# Fitting an antibody to UPF0235 protein E7028_03600

This site on the Planctomycetia protein UPF0235 E7028_03600 mixes acidic, basic and oily side chains across a helix, strands and loops. An antibody must cover the nonpolar patches while finding partners for any charges it buries. All structures and binding outcomes here are computed predictions, not assay results.

Target: MALEKSGNGVILPVKGAPGSKKNEVRDATDGMLKVCCTQIPEKGKANKAILEVLAKSLGLKRSQISLLSGETDSRKKFLVENISVEELQRKIESALE

Starting antibody: VH: QVQLVQSGAEVKKPGSSVKVSCKASGGKISNYTISWVRQAPGQGLEWMGWIKISIGKTNYAQKFQGRVIITADESSNTAYMELNSLKSEDTAVYYCAKMRIFLDTSSGFSLTVTLNIWGQGTMVTVSS VL: DIVLTQTPLSLPVSLGDQASISCRSSQSLVNSNGNTHLHWYLQKPGQSPKLLIYKASSRFSGVPDRFSGSGSGTDFTLKISRVEAEDLGVYFCSQNLNYYQFTFGAGTKLELK

Predicted starting complex, target first:
């Protein structure tokens, strides 16, 4: 999956990994950004925890991130509003560096 | 702009240890993965290992496993490389270097990992 | 284990010459995602290495367009179209096919005749 522009924002493909040892953005080697959270997999709670890790790790506001798809799937898409593809790409690179 | 400034040259005896420091300025070292690379006189570059400081994770080259310890101190914004049981063949310039990642998003997320910012180097001479 | 062989080890030039430096890998440096994990660094006299080219052919920020990288698989070339004084030094190729473990070639010294 690639970063897809959507309006003033970008669609970010994510692989969620709840029940991990640490909250972190970990890798992007299989076409999705891997996001680990310590929250155990529970309906809705894991998605909120993953959103929090994204916001903190990428230096984004929580209000600019929303879940588009994959509510019950480890493979998720988030909308990140008010950002260019280039800017989001640099934020992801920095988080993984 | 991030800069890495290393500690000064050292002369050591065989069997001793050396600990080289690498201080970041213009950024927080906790945001980085720091590699250590050495260069013996007149020779090429040899990667030793890295630390991803935010999570305390280390990875060492097999050759140095058991002799090298890479650490960091976030409060002093400094990474360290300690090499134990020194031999004359450990005489080299030791560099710290910051990892730089390039993300290709055009054909399904792939990473390129490089070393873009290097310290000035620290000469370690091991002689009797 | 992946071995990088650079040729020549020394390349004497005059300013304005075209220069060509080879790096050969014992294994393909293209991973399953199609990316090439071959990079070039320049170490100027008395300085630390600096990133020059990544992914075989992509110039790092601030690198002049007289530098070009090419090749795929196991055979790679760095070319300098018109050598300038600031280009002198040792050129290293580097691989990290497994992302986080690096090896380097022995280097090619670009020097004045």
């Amino acid at each position: 999956m690639a970063l897809e522009k959507s309006g003033n924002g970008v669609i970010l493909p994510v692989k969620g990994a709840p029940g991990s040892k640490k909250n972190e953005v970990r890798d992007a080697t299989d076409g999705m950004l891997k996001v680990c959270c310590t929250q155990i997999p529970e309906k809705g709670k894991a998605n909120k925890a993953i959103l929090e890790v994204l916001a903190k790790s990428l230096g984004l506001k929580r209000s600019q991130i929303s879940l588009l798809s994959g509510e019950t799937d480890s493979r998720k898409k988030f909308l990140v509003e008010n950002i260019s593809v280039e800017e989001l790409q640099r934020k992801i690179e920095s988080a993984l560096e | 702009q991030v800069q890495l400034v290393q500690s000064g040259a050292e002369v050591k005896k065989p069997g001793s240890s050396v600990k080289v420091s690498c201080k970041a300025s213009g950024g927080k070292i906790s945001n980085y993965t720091i590699s250590w690379v050495r260069q013996a006189p007149g020779q090429g570059l040899e990667w030793m290992g890295w630390i991803k400081i935010s999570i305390g994770k280390t990875n060492y080259a097999q050759k140095f496993q058991g002799r090298v310890i890479i650490t960091a101190d976030e409060s002093s914004n400094t990474a360290y490389m300690e090499l134990n049981s020194l031999k004359s063949e450990d005489t080299a310039v030791y560099y710290c270097a910051k990892m730089r990642i390039f993300l290709d998003t055009s054909s399904g997320f792939s990473l390129t990992v490089t070393l873009n910012i290097w310290g000035q180097g620290t000469m370690v001479t091991v002689s009797s | 284990d992946i071995v990088l062989t650079q040729t020549p080890l020394s390349l004497p030039v005059s300013l304005g010459d075209q220069a060509s430096i080879s790096c050969r890998s014992s294994q393909s440096l293209v991973n399953s995602n199609g990316n090439t994990h071959l990079h070039w660094y320049l170490q100027k006299p008395g300085q630390s290495p600096k990133l020059l080219i990544y992914k075989a052919s992509s110039r790092f920020s601030g690198v002049p367009d007289r530098f070009s990288g090419s090749g795929s698989g196991t055979d790679f070339t760095l070319k300098i179209s018109r050598v300038e004084a600031e280009d002198l030094g040792v050129y290293f190729c580097s691989q990290n096919l497994n992302y986080y473990q690096f090896t380097f070639g022995a280097g090619t010294k670009l020097e004045l005749k």

Numbering is sequential along each chain. Antibody residues are marked VH or VL, and their contact partners belong to the target. Each variant is built on the incumbent, the best design so far, and compared with it.

## VH I101→N and F102→H

The takeaway for this pair is that predicted binding deteriorates sharply. In CDR-H3, VH I101 packs against target L96 and E97, while VH F102 grazes E93. With both made polar, no reliable complex emerges, plausibly because nonpolar packing is lost.

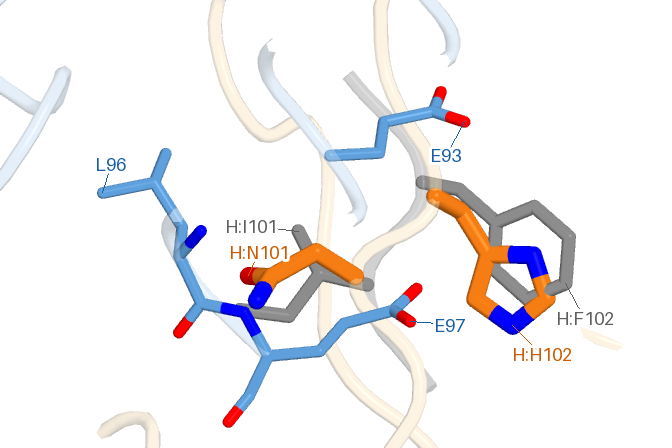
VH I101→N and F102→H overlaid on the earlier pose near target E93, L96 and E97, with old side chains gray, new ones orange and the target blue. Here and below, any dashes link polar atoms that lie close in one sampled model; the text goes by what most predictions agree on, which may be fewer bonds.

## VH G56→D, M99→L and I101→V

Swap these in and the antibody is predicted to bind more strongly. VH V101 keeps isoleucine's packing and backbone hydrogen bond and adds target E93, suggesting that a smaller hydrophobe fits well. VH L99 skims E97 as methionine did. In CDR-H2, VH D56 brings a negative charge near K22, though VH I55 stops packing there. All three carry forward.

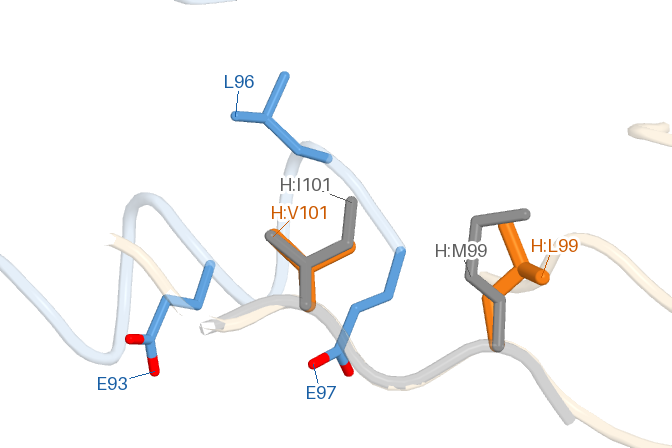
VH I101→V and M99→L beside target E93, L96 and E97.

## VH T33→P, S54→G and L99→A

In a phrase, the prediction is much worse, with no dependable pose. VH T33 in CDR-H1 hydrogen-bonds to target E97's backbone, and proline lacks both its hydroxyl and its amide hydrogen. That may matter more than trimming VH S54 and L99, which only brush K22 and E97.

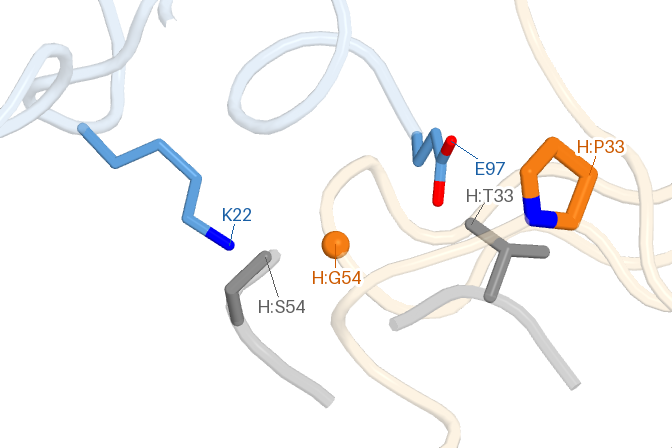
VH T33→P and S54→G with target K22 and E97.

## VH V101→I, VH L111→F and VL Y100→T

This variant looks like a step backward in the model. Restoring VH I101 gives up packing on target E93. VH F111 in CDR-H3 packs on D27 instead of L96, and VL T100 in CDR-L3 loses tyrosine's faint touch on L96. Poorer coverage of that leucine may contribute.

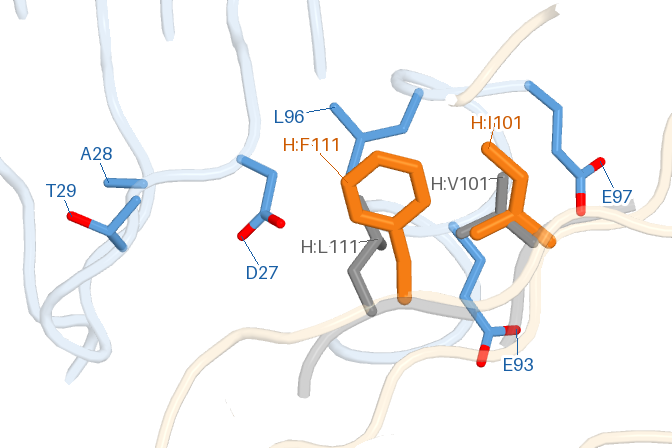
VH V101→I and L111→F among target D27, A28, E93, L96 and E97.

## VH D56→N and R100→L

Set against the incumbent, this variant's predicted binding is far inferior. VH R100 in CDR-H3 forms salt bridges with target E93 and E97, despite the like charge of nearby R90. Leucine cannot do this, and VH N56 removes a charge near K22. The model finds no convincing pose.

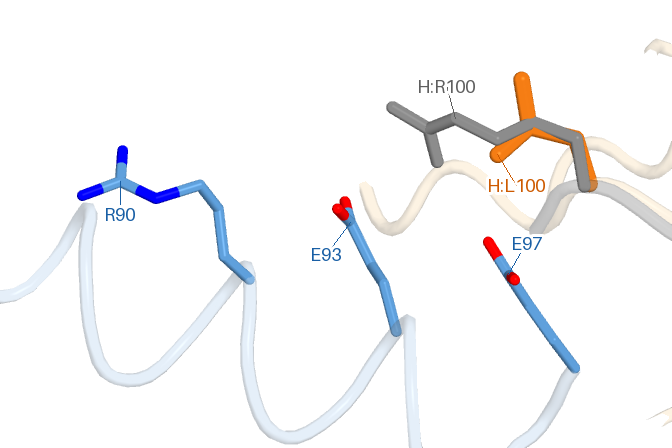
VH R100→L with target R90, E93 and E97.

## VH R100→I and F109→K

These changes compute as far worse, leaving the pose unresolved. The arginine's salt bridges are again impossible. VH F109 in CDR-H3 rests on target A28, G31, M32, L33 and I92, a largely nonpolar patch that probably suits lysine poorly.

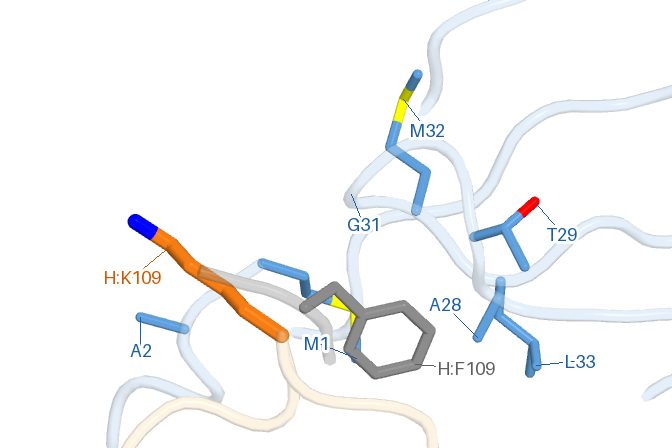
VH F109→K overlaid on the earlier pose near target A28, G31, M32 and L33.

## VH L99→F, R100→S and F109→Y

Here predicted binding falls steeply, and no trustworthy complex forms. VH F99 adds bulk near target E97, VH Y109 brings a hydroxyl to the oily patch, and VH S100 is short and uncharged. The missing arginine is a recurring suspect, so this says little about either aromatic.

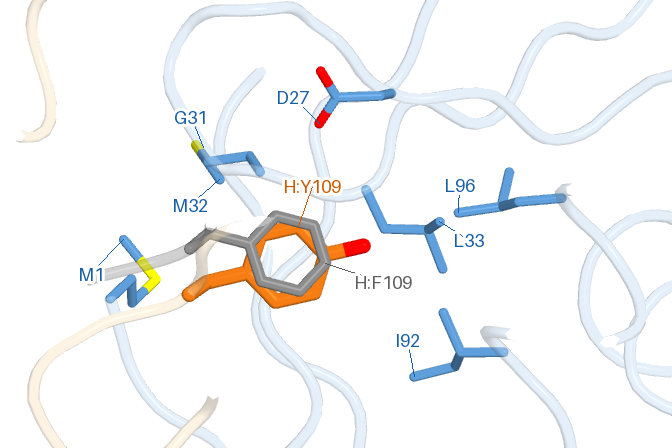
VH F109→Y with target G31, M32, L33, I92 and L96.

## VH T105→I and S106→I

With these isoleucines in CDR-H3, the antibody ends up a stronger predicted binder. VH T105 packs on target L3; isoleucine keeps that, adds Q89 and pairs its backbone with A2. VH I106 grazes M1, where serine had no lasting contact. Extra hydrocarbon seems to suit the target's nonpolar N-terminus, and both changes stay.

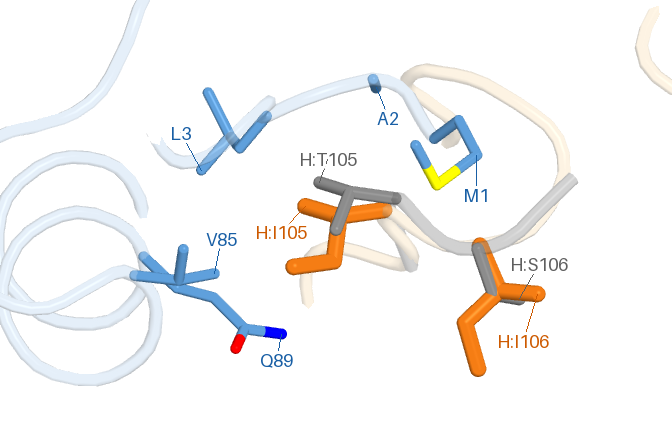
VH T105→I and S106→I near target M1, A2, L3 and Q89.

## VH Y32→T and F109→I

In a word, the prediction is better. VH I109 trades phenylalanine's broad footprint for packing on target P13 and M32 and a backbone hydrogen bond with G31. VH T32 in CDR-H1, like tyrosine, only skims E97. In CDR-H2, VH K52 gains a hydrogen bond to E97's backbone, while VH K57 packs on K22 and forms a salt bridge with E24. The benefit may therefore be partly indirect. Both changes join the incumbent.

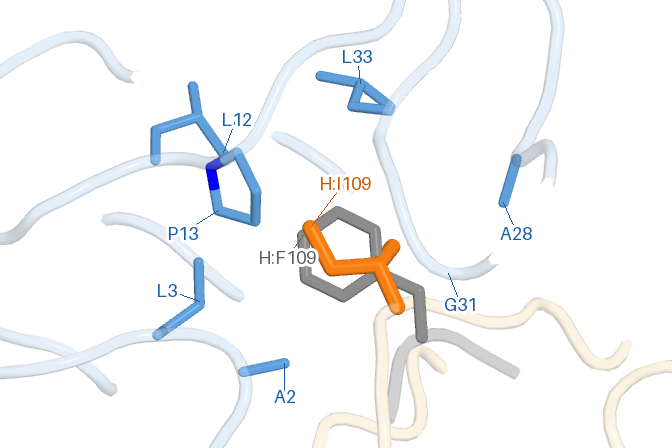
VH F109→I among target L3, P13, A28, G31 and L33.

## VH N31→K and VL N31→D

This pair looks like a wash in the model. In CDR-H1, either VH residue just brushes target S94 and E97; in CDR-L1, neither VL residue makes steady contact. The new charges apparently find no partners, and the incumbent stays.

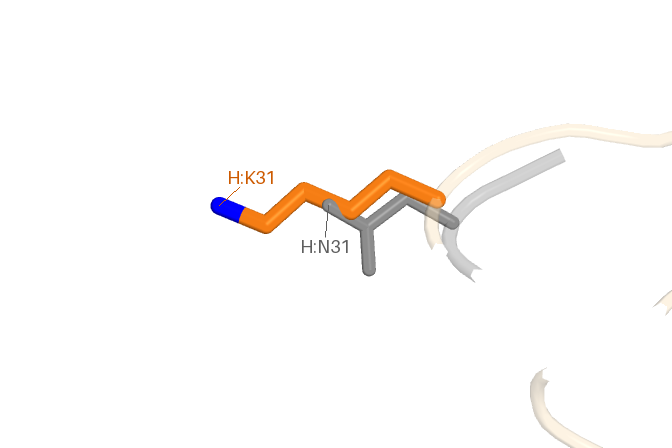
VH N31→K, with no target residue close enough to draw.

## VH I105→A and L111→I

Compared with the incumbent, predicted binding is about the same. VH A105 keeps target L3 but loses M1 and the backbone bond with A2. VH I111 keeps D27 and trades A28 for L96, while VL Y100 exchanges a hydrogen bond to L96 for packing on R26. Gains may offset losses, and neither change is kept.

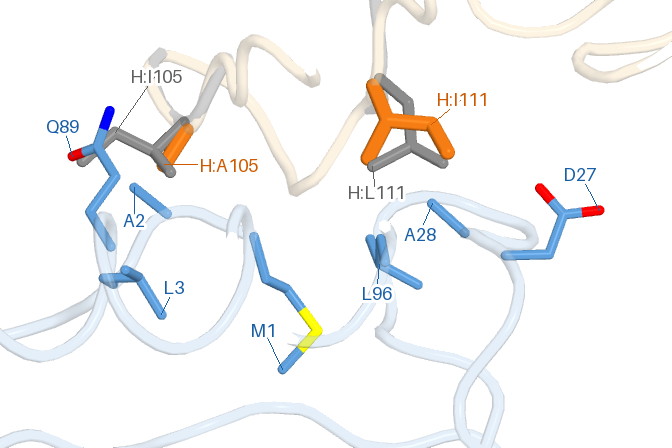
VH I105→A and L111→I near target M1, L3, D27, A28 and L96.

## VH I29→V, T112→L and V113→T

The computed result is far worse. None of these positions, in CDR-H1 and CDR-H3, holds a target contact before or after. Yet VH I105 loses target M1 and A2, VH K57 stops packing on K22, and VH I109 picks up M1 and A28. An altered loop shape is a possible cause.

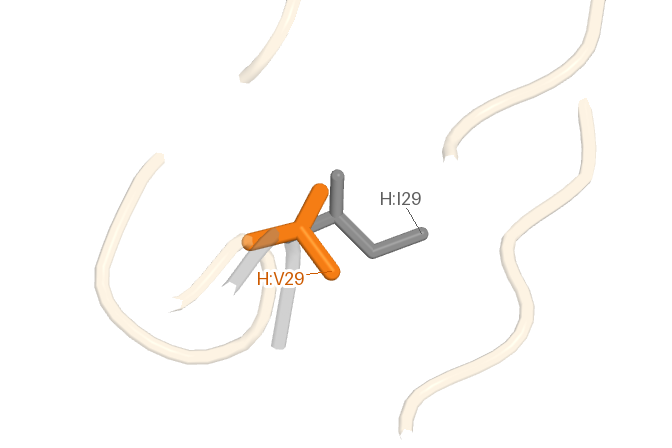
VH I29→V, with no target residue in drawing range.

## VH F102→L and L103→I

Predicted binding deteriorates greatly with this CDR-H3 pair. VH L102 still grazes target E93. VH I103 retains leucine's packing on the helix at Q89, I92 and E93, along with its backbone hydrogen bonds. These local contacts do not explain the drop, although elsewhere VH K57 loses K22 and E24, and VH L99 stops packing on E97.

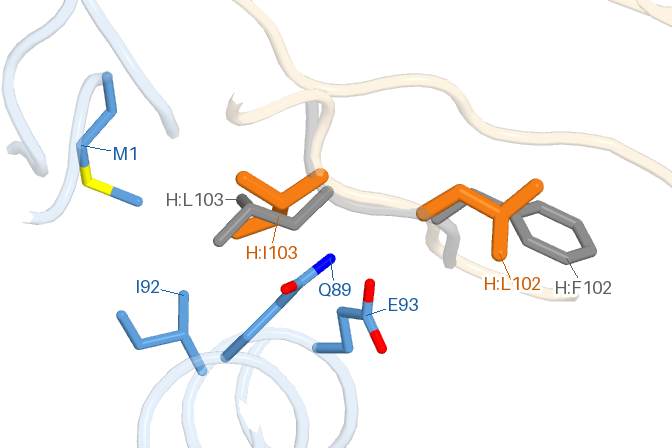
VH F102→L and L103→I by target Q89, I92 and E93.

## VH K28→T, I29→V and T58→I

Make these changes and predicted binding strengthens. The positions, in CDR-H1 and CDR-H2, have no steady target contact in either form. Target R26, however, gains a hydrogen bond from VH T33 and packing from VL Y100, and its like-charged neighbor becomes VH K52 instead of K57. The effect seems indirect, and VH V29 is evidently tolerable in this company. All three carry forward.

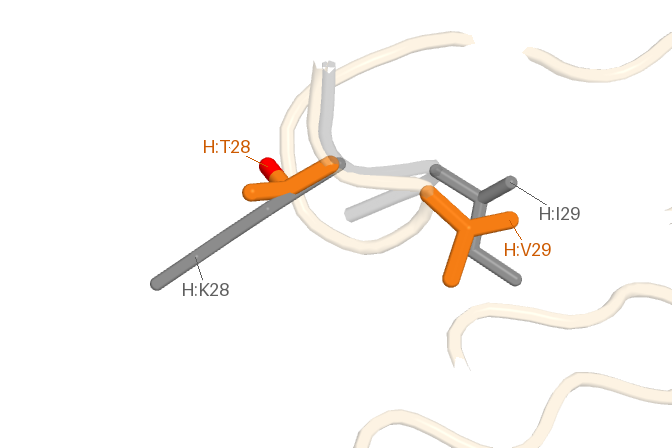
VH K28→T and I29→V, with no target residue near enough to show.

## VH N31→P and R100→N

Summed up, the prediction is much worse. VH N100 merely grazes target E97, with arginine's salt bridges gone. VH P31 shifts a light touch from E97 to S94, and nearby VH T33 loses its bond to R26 and its backbone pairing with E97. Polarity alone seems a poor substitute for charge and reach, though proline may share the blame.

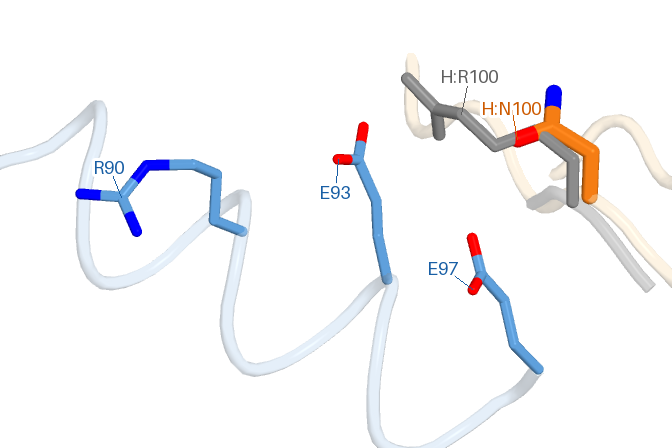
VH R100→N with target R90, E93 and E97.

## VH K57→H, I109→S and L111→Y

This looks like a large step backward in the model. VH H57 loses lysine's contacts with target K22 and E24. VH S109 leaves P13, M32 and G31 for a backbone bond with M1, and VH Y111 keeps A28 and L96 but drops D27. Losing both a charge pair and nonpolar packing plausibly explains the decline.

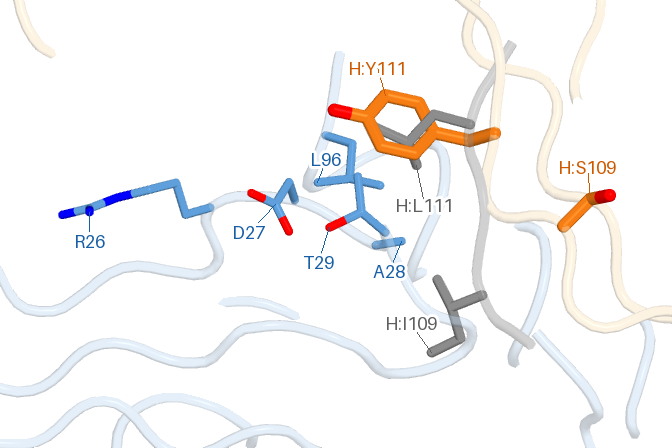
VH I109→S and L111→Y near target D27, A28 and L96, with the old binder overlaid on the new pose.

## VH R100→F and VL Y100→D

Against the incumbent, predicted binding is far inferior, with no credible pose. Phenylalanine offers target E93 and E97 no countercharge. VL Y100 packs on R26 and hydrogen-bonds to the backbones of R26 and L96, a span that aspartate is probably too short to cover.

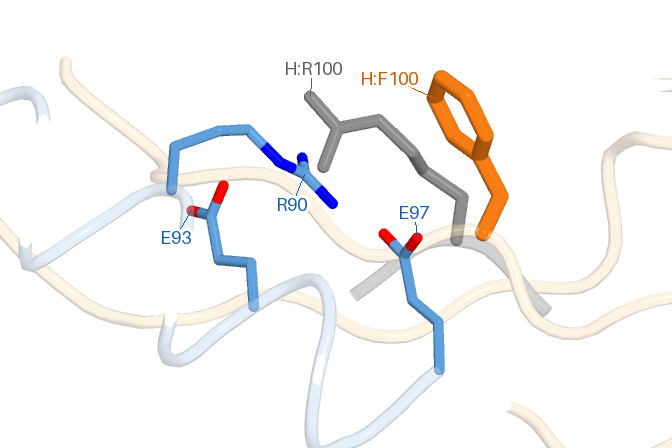
VH R100→F overlaid on the earlier pose near target R90, E93 and E97.

## What this target wants

The best design carries VH K28→T, I29→V, Y32→T, G56→D, T58→I, M99→L, I101→V, T105→I, S106→I and F109→I. It is predicted to bind far better than the start, with a confidently modelled interface.

Final antibody: VH: QVQLVQSGAEVKKPGSSVKVSCKASGGTVSNTTISWVRQAPGQGLEWMGWIKISIDKINYAQKFQGRVIITADESSNTAYMELNSLKSEDTAVYYCAKLRVFLDIISGISLTVTLNIWGQGTMVTVSS VL: DIVLTQTPLSLPVSLGDQASISCRSSQSLVNSNGNTHLHWYLQKPGQSPKLLIYKASSRFSGVPDRFSGSGSGTDFTLKISRVEAEDLGVYFCSQNLNYYQFTFGAGTKLELK

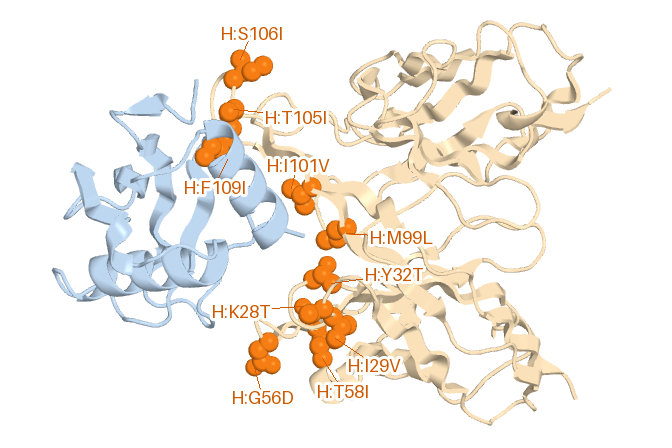
The final complex, with the target pale blue, the antibody pale orange and changed side chains as orange spheres.

The predictions favor positive charge facing the acidic end of the target's helix, with VH R100 at E93 and E97 and VH K98 at E97. Every variant replacing that arginine fares far worse, though none changes it alone. VH T33 and K52 supply hydrogen bonds to the target backbone there, while VH D56 and K57 complement K22 and E24. VL Y100 provides a ring against R26 and hydrogen bonds to nearby backbone.

Along CDR-H3, they favor aliphatic side chains: VH V101 and L103 on the helix, I105 at the N-terminus, I109 on P13 and M32, and L111 between A28 and L96. Because the changes come in groups, individual preferences remain inferences.

The models argue against polar residues at VH 101 or 109, aromatics at VH 111, proline at VH 31 or 33, and shortening VL Y100. Even modest swaps at VH 102–103 or 112–113 warrant caution, since they accompany lost contacts elsewhere in the interface.